Interviewer: A phenylalanine on a strand near the C-terminus marks this site on phosphoglycerate mutase from Flavobacteriales.

The target is: MLTNLKKIIFFFLFSLFINAQENNNSDCTSIYLIRHAEKDRSKKDNNNPHLNLSGQKRALKWKSFFKNINFEKFYSTNYYRTLETIKPISHGNEIILYNPSTIDYKKFIIDNLGKTVLIVGHSNTIPTFANEVLGENIYEQIEDSNNSNLYVINFCNESKKISSIYFVE

The starting minibinder is: EPPTVELLPSDTQNEVVRKIGEFARKLMRGQPYFIEIQVDPRGETVVLVIRIIRIAPDGNPDNDEVVFEKTVVQPRRKR

The predicted pose of the binder on its target:
């Protein structure tokens, strides 16, 4: 339908504009969630693999994709693959460690109201995290071969939460 | 010959992503792009608005995009 010259700018800037269009309203919250980049699969018994070369390139691709987003907080599980994914994006800022099985999602939301934050986790935990924030069971587990999904959840004050998936190869 | 894609009412989210990803890869012929899927829950249905967005050489989204709209029933709660 709409291939108009302004729609691409509005659309790409929509993710950025959620943060900026509410510049005088600190009650808007933006939560960005990704799975870790491609891991080394060469050793089946390695429970904490590092990123492989493709994963290292993907971490830099995420850095570039997020270049115009000022994240205020960075959350990661405590694994090489998740930490190596978020570290290029965090630019030396603190990375807050979390455990997907024990995290209190209500407290997480309260602690981050009015902020833009990035969460890195795993194929089974990132969709669960998004669903818990939304309060609805919308998203299914990410397929093992898929490291390209970005989940973005936005809400202001008592407005309905808006969710999008970005697929970035 | 242009690529085609068929989205079925029975497709899961992963199947939609996979099908659109394959379609986009063929359509874009190696040009950089990303896909946006806006998710709008509407009671017992979920509306998906799917956009395939080219990335221009300056790194910004291009004005050219391919847009799909798909309505799916909200998934039943898993047990």
């Amino acid at each position: 339908m709409l291939t108009n010259l302004k729609k691409i700018i509005f659309f790409f800037l929509f993710s950025l504009f959620i943060n900026a269009q509410e510049n005088n309203n600190s009650d808007c919250t933006s939560i960005y969630l990704i799975r870790h980049a491609e891991k080394d699969r060469s050793k089946k018994d390695n429970n904490n693999p590092h990123l492989n070369l493709s994963g290292q390139k993907r971490a830099l691709k995420w850095k570039s994709f997020f270049k115009n987003i000022n994240f205020e907080k960075f959350y990661s599980t405590n694994y090489y693959r998740t930490l190596e994914t978020i570290k290029p994006i965090s630019h030396g800022n603190e990375i807050i460690l979390y455990n997907p099985s024990t995290i209190d999602y209500k407290k997480f939301i309260i602690d981050n109201l009015g902020k833009t934050v990035l969460i890195v986790g795993h194929s089974n935990t990132i969709p669960t995290f998004a669903n818990e924030v939304l309060g609805e069971n919308i998203y299914e587990q990410i397929e093992d071969s898929n490291n390209s999904n970005l989940y973005v959840i936005n809400f202001c004050n008592e407005s309905k939460k808006i969710s999008s998936i970005y697929f970035v190869e | 010959e242009p690529p085609t894609v068929e989205l079925l009412p029975s497709d899961t989210q992963n199947e939609v992503v996979r099908k659109i990803g394959e379609f986009a890869r063929k359509l874009m012929r190696g040009q950089p792009y990303f896909i946006e899927i806006q998710v709008d829950p509407r009671g017992e249905t979920v509306v998906l608005v799917i956009r395939i967005i080219r990335i221009a050489p300056d790194g910004n989204p291009d004005n050219d995009e391919v847009v799909f709209e798909k309505t799916v029933v909200q998934p039943r709660r898993k047990r």

How should we read the comparisons?

Designer: Every structure and outcome here is computed, and none has been confirmed by experiment. Each mutant is compared with the incumbent, the best design so far.

Interviewer: What does E36V do, in the binder's first strand?

Designer: It is predicted to bind far worse. Glu36 lies against the target's Tyr166 and hydrogen-bonds to it. The mutant cannot be placed reliably, perhaps because valine lacks both reach and a polar tip.

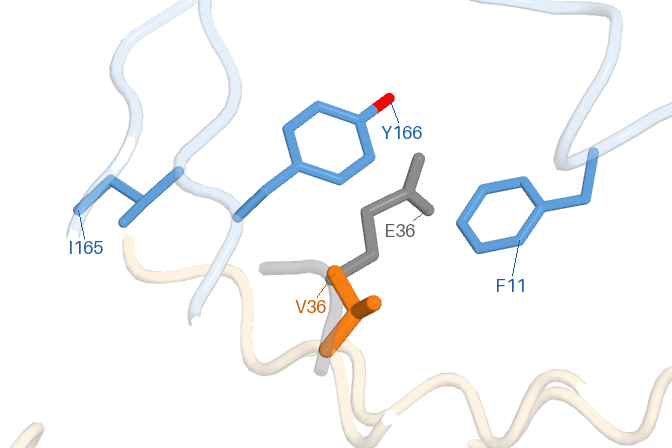
E36V overlaid on the earlier pose near target Tyr166, with the old side chain gray, the new one orange and target residues blue. The close-ups each come from a single predicted structure, whose polar contacts are dashed; the text counts only contacts that most of the models share.

Interviewer: And R18V/R25H/R51N/R77Y?

Designer: Predicted binding is far worse, with no dependable pose. The binder's helical Arg18 and Arg25 form salt bridges with target Glu143 and Glu169, while its Arg51 and Arg77 make little or no contact. Losing the bridges is a plausible cause, though the mutations are not separated.

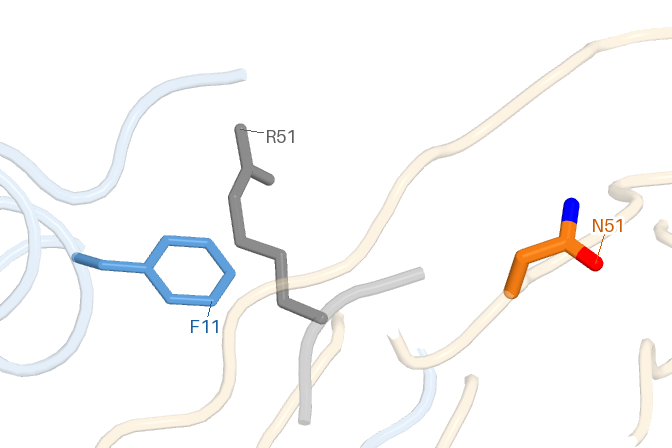
R51N overlaid on the earlier pose, with target Phe11.

Interviewer: What about R25S alone?

Designer: It is expected to bind worse. Serine gives up the bridge to target Glu169, the binder moves, and its Arg18 also parts from target Glu143. Arginine's length and charge may help position the whole helix.

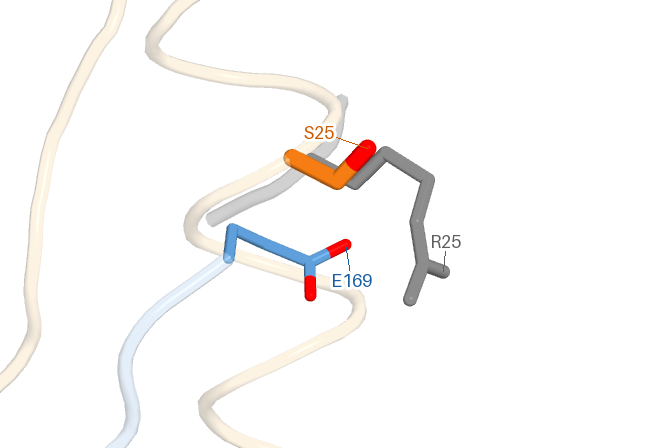
R25S with target Glu169.

Interviewer: How does Q13K/N14K/Q38Y/Q74R fare?

Designer: Far worse in predicted binding, and its placement is uncertain. The binder's Gln13 and Asn14 hydrogen-bond to the backbone of the target loop around Glu140, whereas its Gln38 and Gln74 only graze the surface. The lysines may disrupt those bonds, but no single mutation can be blamed.

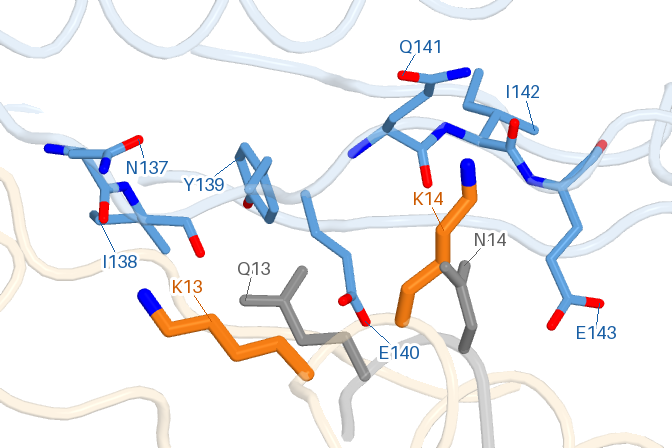
Q13K/N14K overlaid on the earlier pose, with target residues Asn137 through Glu143.

Interviewer: And I37M, in the first strand?

Designer: It is modelled to bind worse. Methionine keeps the backbone pairing and packing with target Ile165 and also reaches Phe167. Elsewhere, binder Gln13 loses its bond to the backbone of target Glu140, and binder Tyr33 its bond to target Glu169. The extra packing apparently doesn't compensate.

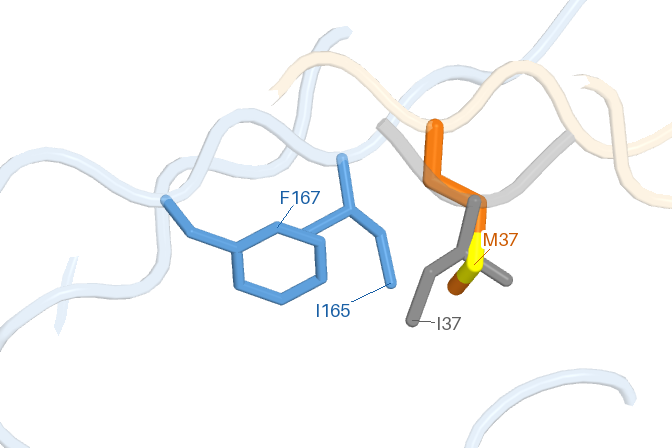
I37M with target Ile165 and Phe167.

Interviewer: Further along that strand, V39I?

Designer: The prediction is worse binding. Like valine, isoleucine rests against target Tyr139 and pairs with the backbone of Ser163, and it adds contact with Ile138. But the binder shifts and loses its Arg18 salt bridge, suggesting little room for added bulk.

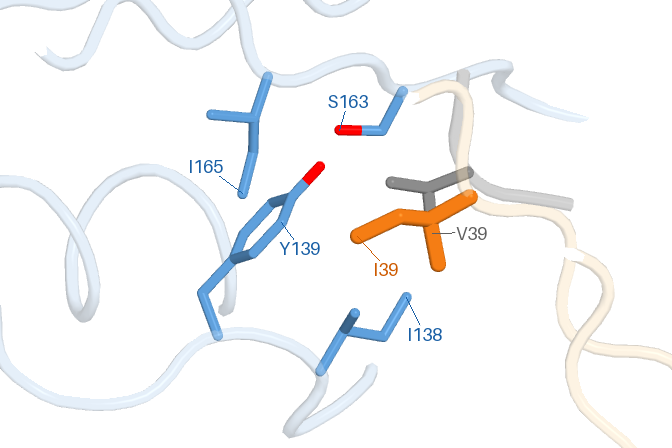
V39I with target Ile138, Tyr139 and Ser163.

Interviewer: What happens with R18L?

Designer: It is predicted to bind far worse, with no reliable pose. Leucine cannot replace the salt bridge to target Glu143, and since this mutation stands alone, that charge pair looks important.

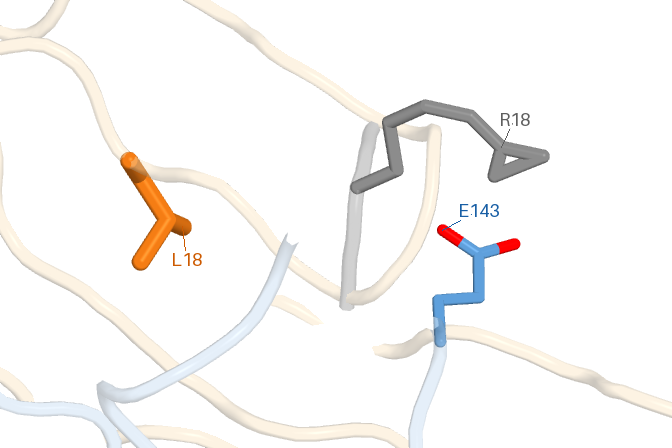
R18L overlaid on the earlier pose, with target Glu143.

Interviewer: And I37L?

Designer: Computed binding is far worse, and no trustworthy pose shows what becomes of the pairing with target Ile165. Isoleucine branches next to the backbone, which suits strands. Neither leucine nor methionine does, which may explain both results.

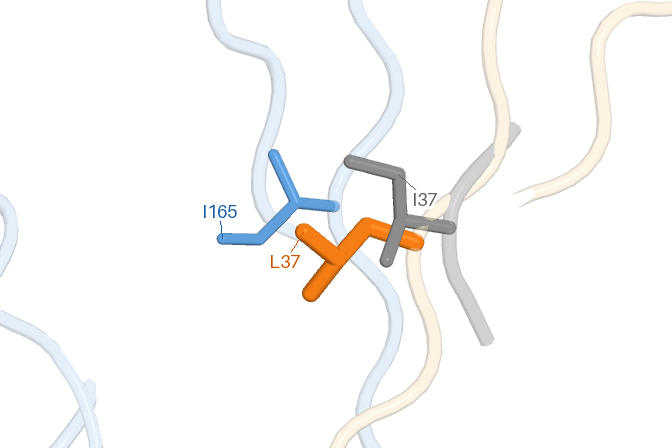
I37L with target Ile165.

Interviewer: What about V39G?

Designer: It should bind worse, according to the prediction. Glycine loses the packing on target Tyr139 and the backbone bond to Ser163, although the shifted binder brings its Arg42 against target Lys160. With both larger and smaller residues disfavored, valine seems well sized.

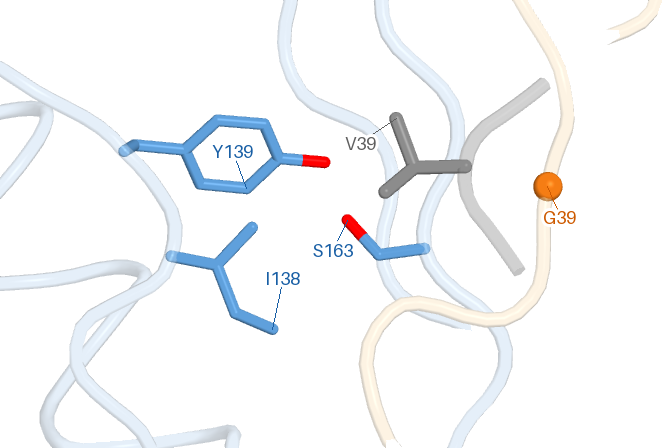
V39G with target Ile138, Tyr139 and Ser163.

Interviewer: How does G21A/E36R/D62E/R76K fare?

Designer: It is predicted to bind far better and becomes the incumbent. In the binder's helix, Ala21 packs against target Phe167, which glycine only brushed. Binder Arg36 keeps the hydrogen bond and packing with target Tyr166, so negative charge seems unnecessary there. In the binder's loops, Lys76 gains a backbone hydrogen bond to target Asn137, while Glu62 makes no lasting contact.

The pose adjusts, bringing binder Arg77 against that asparagine and costing binder Gln13 its bond to the backbone of target Glu140. Alanine may fill a gap and steady the helix, but the credit belongs to the set.

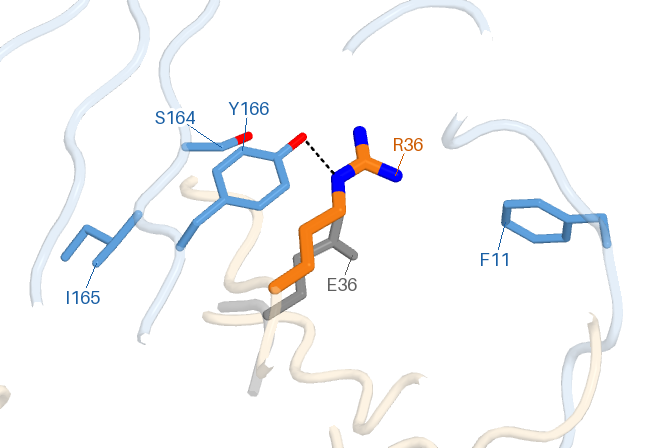
E36R with target Ser164, Ile165 and Tyr166.

Interviewer: And D58S, in a binder loop?

Designer: Predicted binding is about the same, so the incumbent stays. The backbone bond to target Lys67 fades to a glancing contact, and binder Arg77 leaves target Asn137. Neither interaction seems essential.

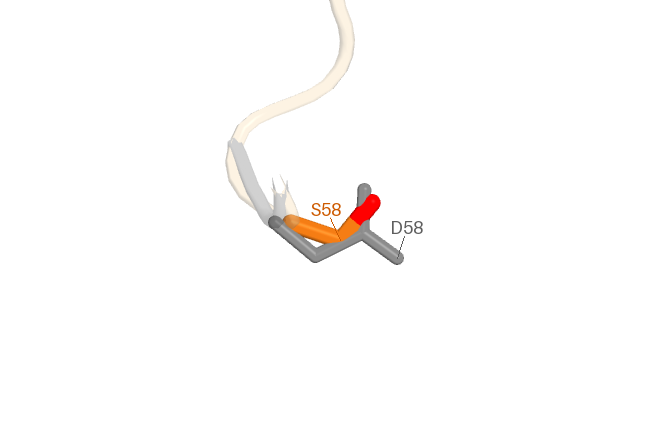
D58S, with no target residue close enough to draw.

Interviewer: In the same loop, P61R?

Designer: Expected binding hardly changes, and the mutation is not kept. Proline's packing on target Phe14 and Ile18 disappears, as does the bond from binder Asp58 to target Lys67, and arginine finds no steady partner. This loop probably contributes little.

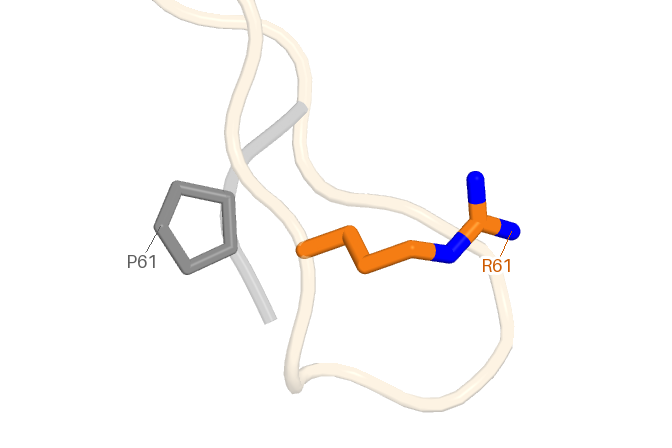
P61R, with the old binder overlaid on the new pose and no target residue nearby.

Interviewer: What does Q13I do?

Designer: This mutant is predicted to bind better and takes over as incumbent. Glutamine's hydrogen bonds with target Ile138 and Glu140 give way to isoleucine packing against Tyr139. As the binder shifts, its Asn60 bonds to target Asn68, while its Asn14, Ile37 and Pro75 lose some contact. Covering the aromatic ring may be worth more than polar bonds that compete with water.

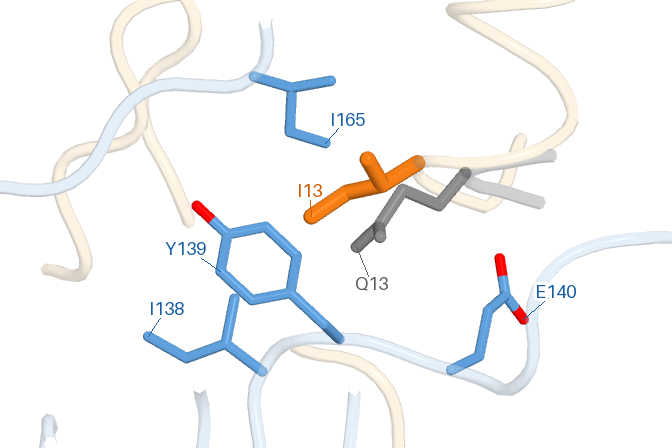
Q13I with target Ile138, Tyr139 and Glu140.

Interviewer: And next door, N14D?

Designer: Modelled binding gets worse. Asparagine's amide can donate a hydrogen bond to the backbone of target Gln141. Aspartate loses that bond and puts negative charge near target Glu143, and both effects probably hurt.

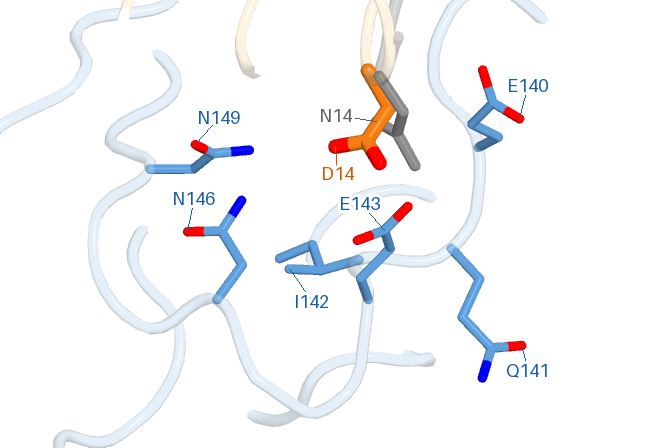
N14D with target Glu140, Gln141 and Glu143.

Interviewer: What about I13L/F34N/R36Y/G59Y?

Designer: It comes out roughly level in predicted binding, so the incumbent holds. Binder Leu13 packs against target Tyr139 and now Ile165, and binder Tyr36 against target Tyr166 and now Ser164. Binder Asn34, however, surrenders phenylalanine's packing on target Phe65 and Tyr166, and binder Tyr59 has no stable contact. Gains and losses, here and elsewhere, may cancel.

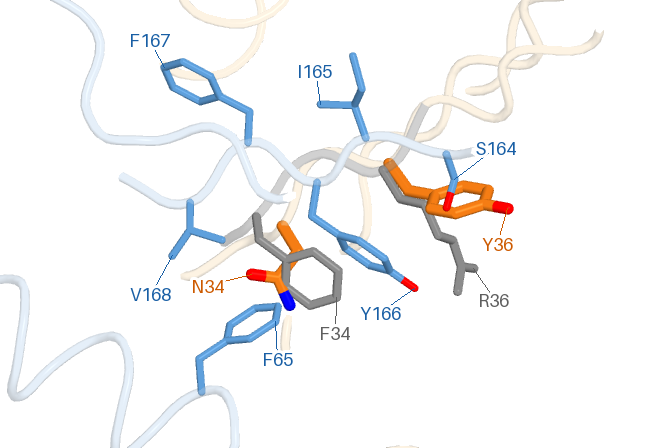
F34N/R36Y with target Phe65, Ser164 and Tyr166.

Interviewer: And K70E, in the third strand?

Designer: Better binding is predicted, and it becomes the incumbent. Neither side chain steadily touches the target. The pose shifts and binder Asn60 loses its bond to target Asn68, so the contacts don't explain the gain.

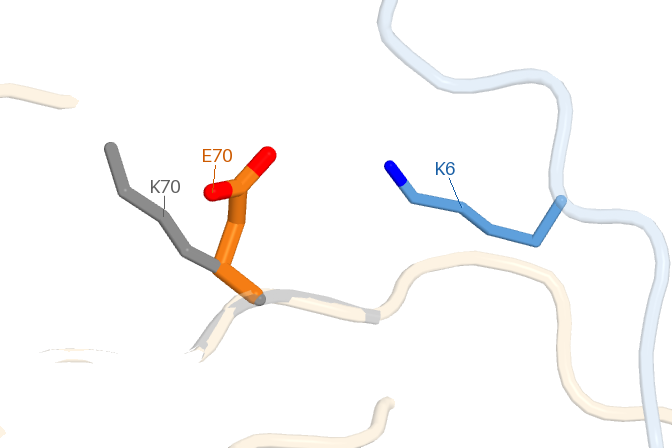
K70E with target Lys6, the old binder overlaid on the new pose.

Interviewer: Which design is best overall?

Designer: The one carrying Q13I/G21A/E36R/D62E/K70E/R76K, predicted to bind far better than the start, with a confidently modelled interface.

Its sequence is: EPPTVELLPSDTINEVVRKIAEFARKLMRGQPYFIRIQVDPRGETVVLVIRIIRIAPDGNPENDEVVFEETVVQPKRKR

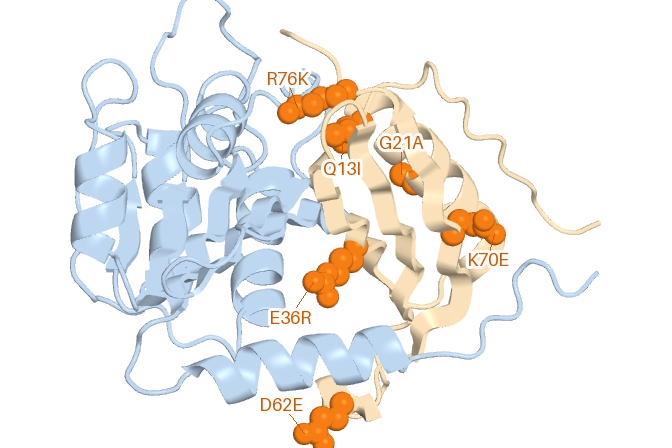
The final complex, with the target pale blue, the binder pale orange and side chains that differ from the start as orange spheres.

Interviewer: So what does this target want from a binder?

Designer: The predictions favor a strand whose Ile35, Ile37 and Val39 pair with the backbone of target Phe167, Ile165 and Ser163. Keep isoleucine at 37 and valine at 39, since even close relatives fare worse. Binder position 36 seems to suit a long side chain with a polar end, lying against target Tyr166.

Along the binder's helix, they favor nonpolar packing: Ile13 on target Tyr139, and Val17 and Ala21 on target Phe167, though alanine's contribution is never isolated. Around that patch, keep the binder's neutral Asn14 for the target loop's backbone, and its Arg18 and Arg25 facing the acidic residues, even though the Arg18 bridge is not evident in the final model.

Avoid removing those arginines, placing an acid at binder position 14, or shortening position 36 to valine. The binder loop around positions 58 to 61 appears more forgiving.